Side-chain chemistry of a minibinder for a DsrE/DsrF-like protein

A surface that mixes acidic and basic side chains with exposed backbone and small nonpolar patches poses an awkward problem: a binder has to cover the greasy spots without stranding the polar groups beside them. The site examined here, on a DsrE/DsrF-like family protein from Desulfoluna, was of this kind. All structures and outcomes were computed rather than measured, so every statement about binding is a prediction.

Target sequence: MTAQQTPFALFAYRQEPGCFIHVLLNGLDLSDKGHPVKIVLEGPATTLLSELESLDAPLPALFKKASDLGLIDGYCLACATKLGAREGAEASGLAPLSDMSGHPSIARYVEKGYTVINF

Starting binder, a helical design of 75 residues: NRERRERERRRRRYFLIKLKRFLNYLEEQKPSREEARKRARNFRENYEDDIRRHERNPTPELIRLVRMLYRIEAQ

Predicted structure:
Amino acid sequence: MTAQQTPFALFAYRQEPGCFIHVLLNGLDLSDKGHPVKIVLEGPATTLLSELESLDAPLPALFKKASDLGLIDGYCLACATKLGAREGAEASGLAPLSDMSGHPSIARYVEKGYTVINF
Amino acid sequence: NRERRERERRRRRYFLIKLKRFLNYLEEQKPSREEARKRARNFRENYEDDIRRHERNPTPELIRLVRMLYRIEAQ
């Protein structure tokens, strides 16, 4: 019987591709090593969803892999709405997260035993 | 109540999207048996709450897809 590995919730806030790529790299690495992973896009990072295909390699491929593996939990609905990014976020097929006054709650993950890392 | 049922329907829809995307990824990548088992276990653990909700109130499409997920993990 294999012991359950620590789950991680990675919150991506910054819109800079150089910051966002580390969220994806660490999420994929943790998943490869057997950890459950949930990635949450919030704040200005939600605006990246309308630009993904225009960003430099390897970021679009990393995002596609993380999405295909089910690592992307969703995006902050309130942030995407305020920043004009909702159409791109909806087109991405990702779930809107709004359980804390329109924002994703960190407590939701902590209460389920996740280690939360804010980028 | 009606608001709760609507939230549950949306959650089920996004879970279905994620599960379909995952199963399609495995079909396209054709990983080794060991890697496929690991990925399926990780996905199941990541979506434990959604699978539990499905099992309490299953729908035909999710029955087939969740069964596929279990078979991959058990191979």

Every mutation was made in the binder. Each variant was built on the running best, initially the starting design, and compared with it.

Variant 1 changed tyrosine 25 to serine and arginine 39 to lysine, and came out far behind in the prediction. Tyr25, on helix 1, had rested against target Asp68 and Leu69. Arg39, on helix 2, had touched the same leucine and formed a salt bridge with target Asp32. The variant could not be placed reliably on the target. Lost cover over Leu69 was a plausible cause, but neither mutation could be singled out.

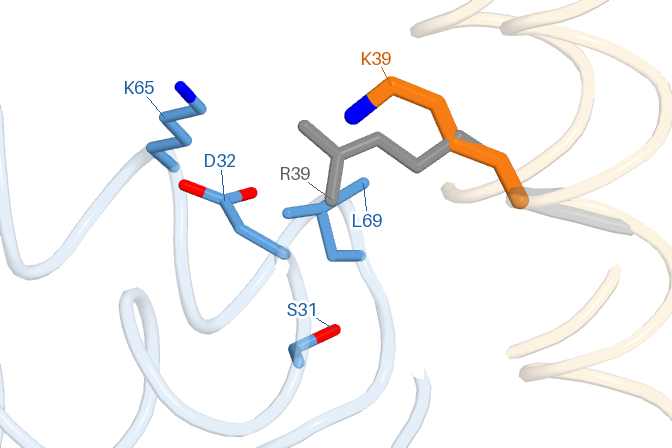
Arginine 39 to lysine, overlaid on the earlier design's pose, with the old side chain gray, the new one orange and target Ser31, Asp32, Lys65 and Leu69 blue. Only one of the repeated predictions is pictured each time, with dashes for its possible hydrogen bonds; only those that persist from model to model count as bonds in the text.

Variant 2 changed glutamate 55 to arginine, and predicted affinity increased. Neither side chain at this helix 2 position made lasting contact with the target, so the contacts did not explain why reversing the charge helped. Arg55 was carried forward.

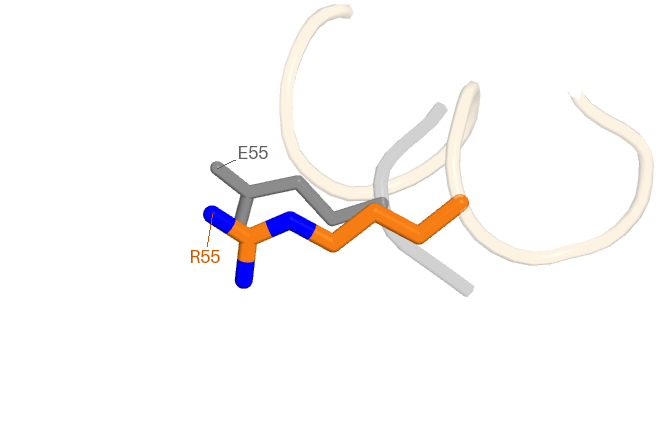
Glutamate 55 to arginine, with no target residue near enough to draw.

In variant 3, tyrosine 25 to arginine made the modelled interaction much weaker. The ring that had lain against target Asp68 and Leu69 was gone, and no dependable binding arrangement emerged. Although arginine could in principle pair with the aspartate, its flexible, charged side chain was probably a poor substitute for a flat aromatic face over the leucine.

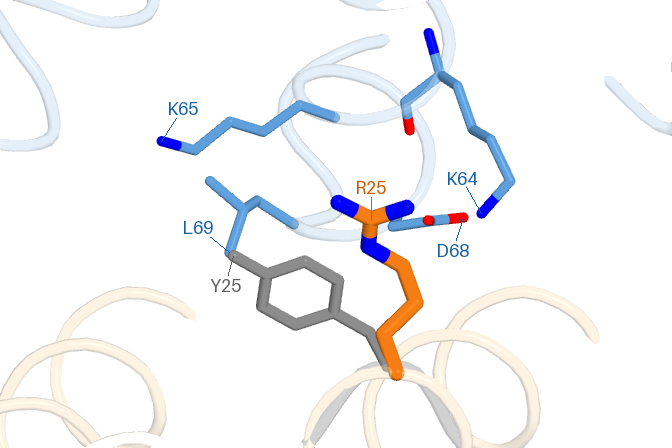
Tyrosine 25 to arginine, overlaid on the earlier pose beside target Lys64, Lys65, Asp68 and Leu69.

Variant 4, asparagine 42 to leucine, came out ahead in the prediction. This helix 2 residue traded a hydrogen bond to the backbone of target Ser31 for packing against the target loop of Gly34, His35 and Pro36. Binder Arg39 now hydrogen-bonded to Ser31, and binder Glu45 reached target Gln4. The histidine and proline rings likely offered leucine a suitable surface to bury itself against. Leu42 joined the running best.

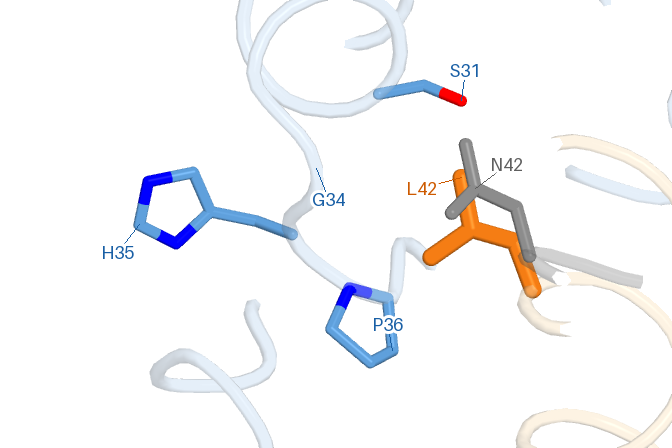
Asparagine 42 to leucine, with target Ser31, Gly34, His35 and Pro36.

Variant 5 combined phenylalanine 22 to tyrosine with glutamate 45 to valine, and predicted affinity decreased. Position 22, on helix 1, still met target Leu69, and position 45, on helix 2, still met target Gln4 and Pro36. These contacts left the loss unexplained. Burying a hydroxyl or putting a beta-branched valine in a helix could each have carried a cost.

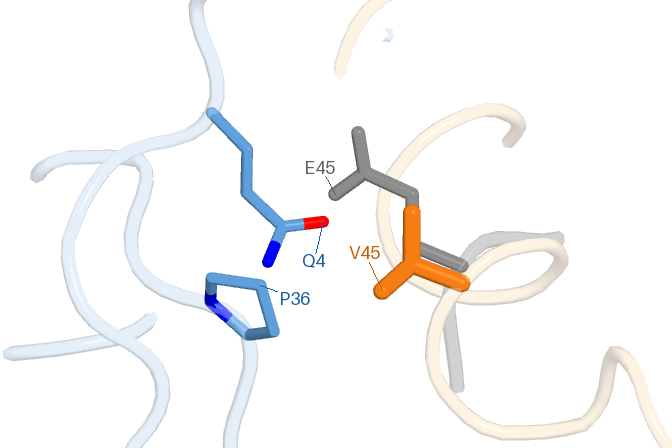
Glutamate 45 to valine, with target Gln4 and Pro36.

With leucine 42 to glycine, variant 6 fell behind in the prediction. Glycine had no side chain to lay against target Gly34, His35 and Pro36, and the hydrogen bond from binder Arg39 to target Ser31 also disappeared. This supported the idea that nonpolar bulk against that loop was useful.

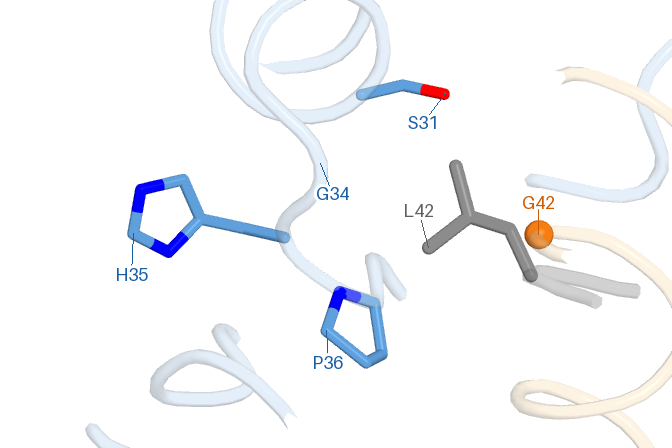
Leucine 42 to glycine, with target Ser31, Gly34, His35 and Pro36.

Variant 7 changed phenylalanine 22 to leucine and left predicted affinity about the same. Leucine maintained the packing against target Leu69, and its backbone hydrogen-bonded to that of target Asp68. An aliphatic side chain apparently served as well as a ring here. The running best kept Phe22.

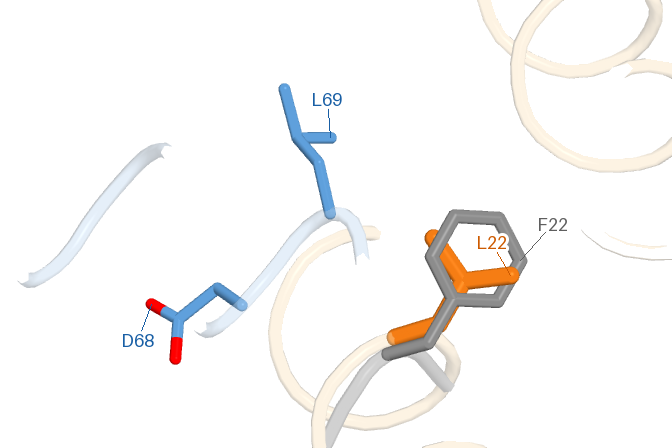
Phenylalanine 22 to leucine, with target Asp68 and Leu69.

Variant 8, methionine 68 to glutamate, finished roughly level in the prediction and was not kept. This binder position lay on helix 3 and had no persistent target contact before or after, which probably explained why the added charge mattered little.

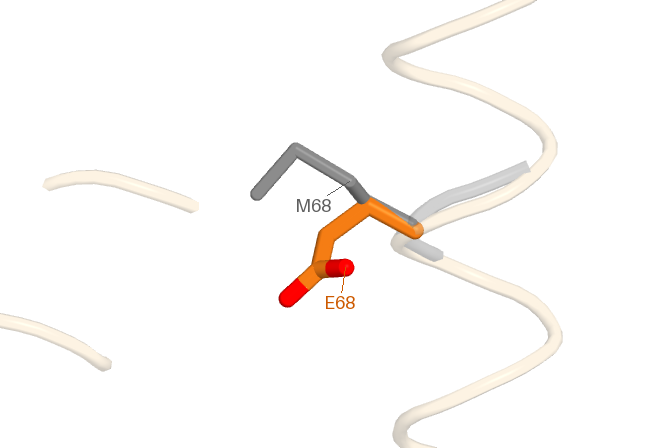
Methionine 68 to glutamate, with no target residue close enough to show.

Variant 9 changed phenylalanine 43 to aspartate and aspartate 49 to glutamate, and predicted affinity decreased sharply. On helix 2, Phe43 had covered target Gly70, while Asp49 had formed a salt bridge with target Lys112. The model gave no trustworthy placement for the variant. Putting a carboxylate where a nonpolar ring had packed seemed harsher than lengthening an acid, though the effects were not separated.

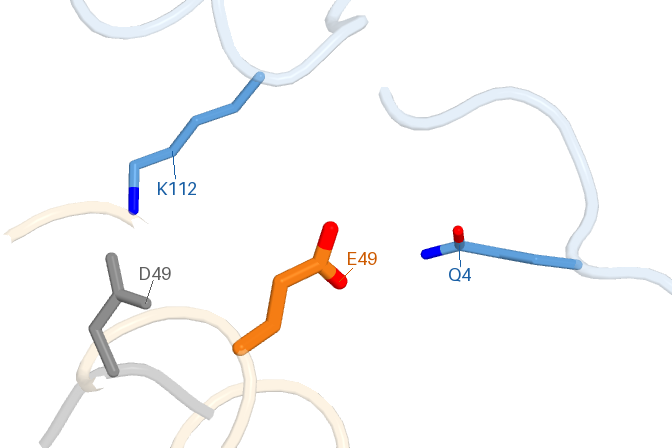
Aspartate 49 to glutamate, overlaid on the earlier pose near target Gln4 and Lys112.

In variant 10, glutamate 45 to leucine left the modelled interaction essentially unchanged. Leucine stayed against target Pro36 but no longer reached target Gln4, suggesting that neither that contact nor the negative charge was essential. Glu45 was retained.

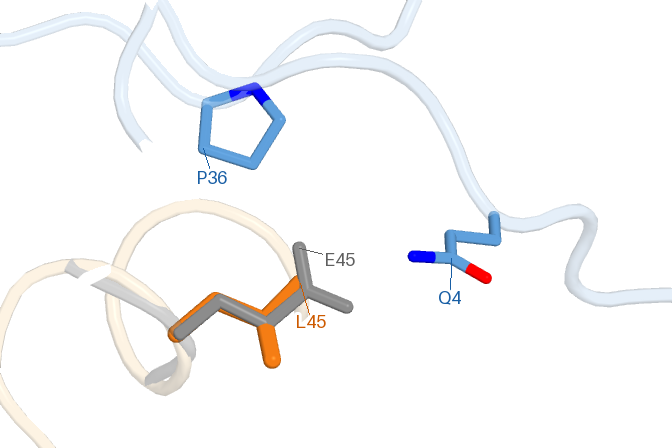
Glutamate 45 to leucine, with target Gln4 and Pro36.

Variant 11 changed arginine 39 to alanine, and the modelled interaction got weaker. The salt bridge to target Asp32, the hydrogen bond to target Ser31 and the packing against target Leu69 all vanished. Arginine's charged tip and hydrocarbon stem seemed to suit this mixed patch, outweighing any repulsion from nearby target Lys65.

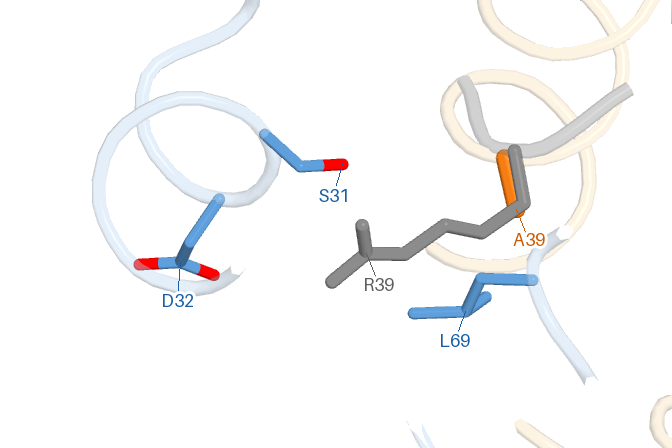
Arginine 39 to alanine, with target Ser31, Asp32 and Leu69.

Variant 12, asparagine 46 to aspartate, came out behind in the prediction. From helix 2, Asn46 had hydrogen-bonded to a target strand at Val37 and Lys38, whereas aspartate only leaned against target Pro36. An amide can donate a hydrogen bond to a backbone carbonyl and a carboxylate cannot, which likely explained why a similar shape was not enough.

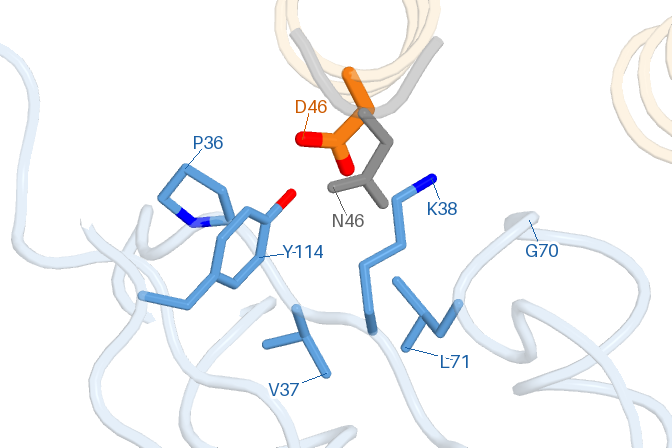
Asparagine 46 to aspartate, with target Pro36, Val37, Lys38, Gly70, Leu71 and Tyr114.

Variant 13 changed lysine 18 to glycine, with no appreciable change in predicted affinity. This helix 1 position lost its salt bridge with target Asp73 and its hydrogen bond to that residue's backbone. Such pairings may have added little because water competes well for charged groups. The running best retained Lys18.

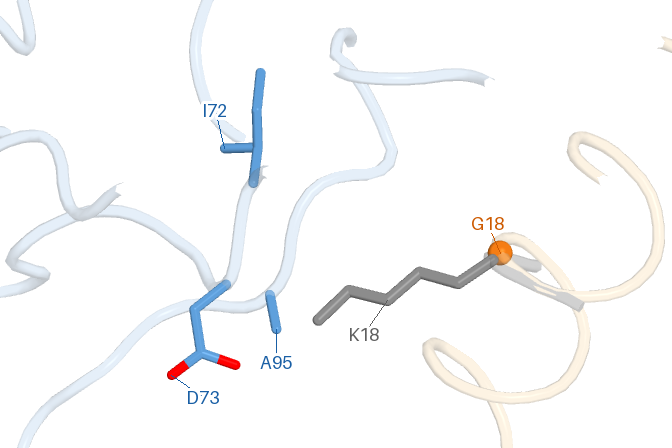
Lysine 18 to glycine, with target Ile72, Asp73 and Ala95.

Variant 14 paired arginine 39 to glutamate with phenylalanine 43 to tyrosine, and the modelled interaction became far weaker. Glu39 lost the links to target Ser31 and Asp32 and only grazed target Leu69. Tyr43 lay against target Leu69 and Gly70, while binder Leu42 lost touch with target His35 and Pro36. Placing an acid near Asp32 was probably unfavorable, but the added hydroxyl could also have contributed.

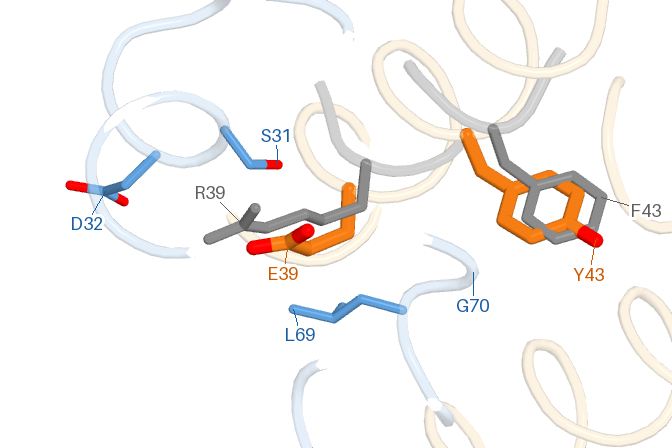
Arginine 39 to glutamate and phenylalanine 43 to tyrosine, with target Ser31, Asp32, Leu69 and Gly70.

Variant 15 paired phenylalanine 22 to leucine with aspartate 50 to glutamate, and predicted affinity increased. Leu22 again touched target Leu69 and made a backbone hydrogen bond with target Asp68. Position 50, on helix 2, had no stable target contact with either acid. Since Leu22 alone had been neutral, the gain seemed to require Glu50, by itself or together with the leucine, for reasons the contacts did not reveal. Both mutations were carried forward.

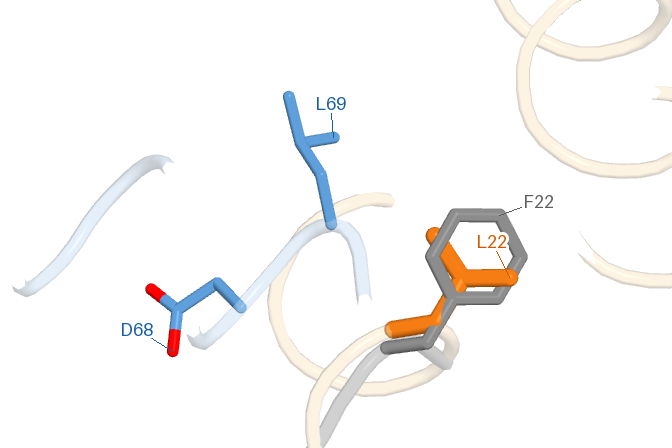
Phenylalanine 22 to leucine, beside target Asp68 and Leu69.

Variant 16 changed phenylalanine 43 to isoleucine and landed far behind in the prediction. Without the ring over target Gly70, the binder found no well-defined position. Glycine leaves its backbone open to a flat aromatic face, and branched isoleucine presumably could not reproduce that fit despite being hydrophobic.

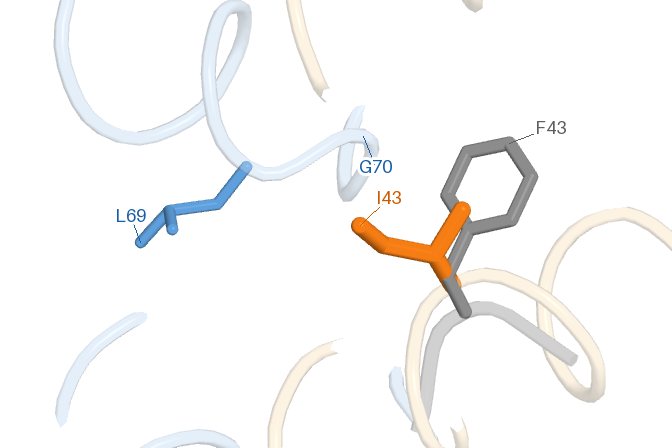
Phenylalanine 43 to isoleucine, overlaid on the earlier pose at target Leu69 and Gly70.

The overall best was variant 15, which came out far ahead of the starting design in the prediction and had a confidently modelled interface. It carried phenylalanine 22 to leucine, asparagine 42 to leucine, aspartate 50 to glutamate and glutamate 55 to arginine.

Final binder sequence: NRERRERERRRRRYFLIKLKRLLNYLEEQKPSREEARKRARLFRENYEDEIRRHRRNPTPELIRLVRMLYRIEAQ

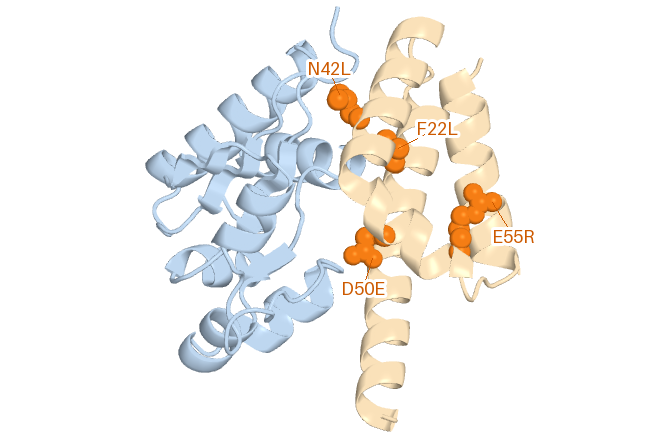
The whole final complex, with the target pale blue, the binder pale orange and side chains that differ from the start as orange spheres.

Taken together, the predictions favored a binder whose first two helices closed around target Leu69 and Gly70. They favored aromatic rings at binder positions 25 and 43, tyrosine and phenylalanine respectively, with either leucine or phenylalanine at 22 and a leucine at 42 against the target loop from Gly34 to Pro36. The preferred polar residues were binder Arg39, facing target Ser31 and Asp32, and the neutral amide of binder Asn46, facing the target strand. Binder Tyr14 lay along target Gly93 to Pro96 and binder Asp49 paired with target Lys112, but neither was tested alone. Glu50 and Arg55 were favored in the binder without any steady target contact, while its positions 18, 45 and 68 each tolerated a substitution.

The predictions argued against replacing the binder's rings at 25 or 43, even with a hydrophobic isoleucine at 43, and against stripping the side chain from 39 or 42. They also disfavored an acid at 46 and, on the less certain evidence of paired mutations, at 39 or 43.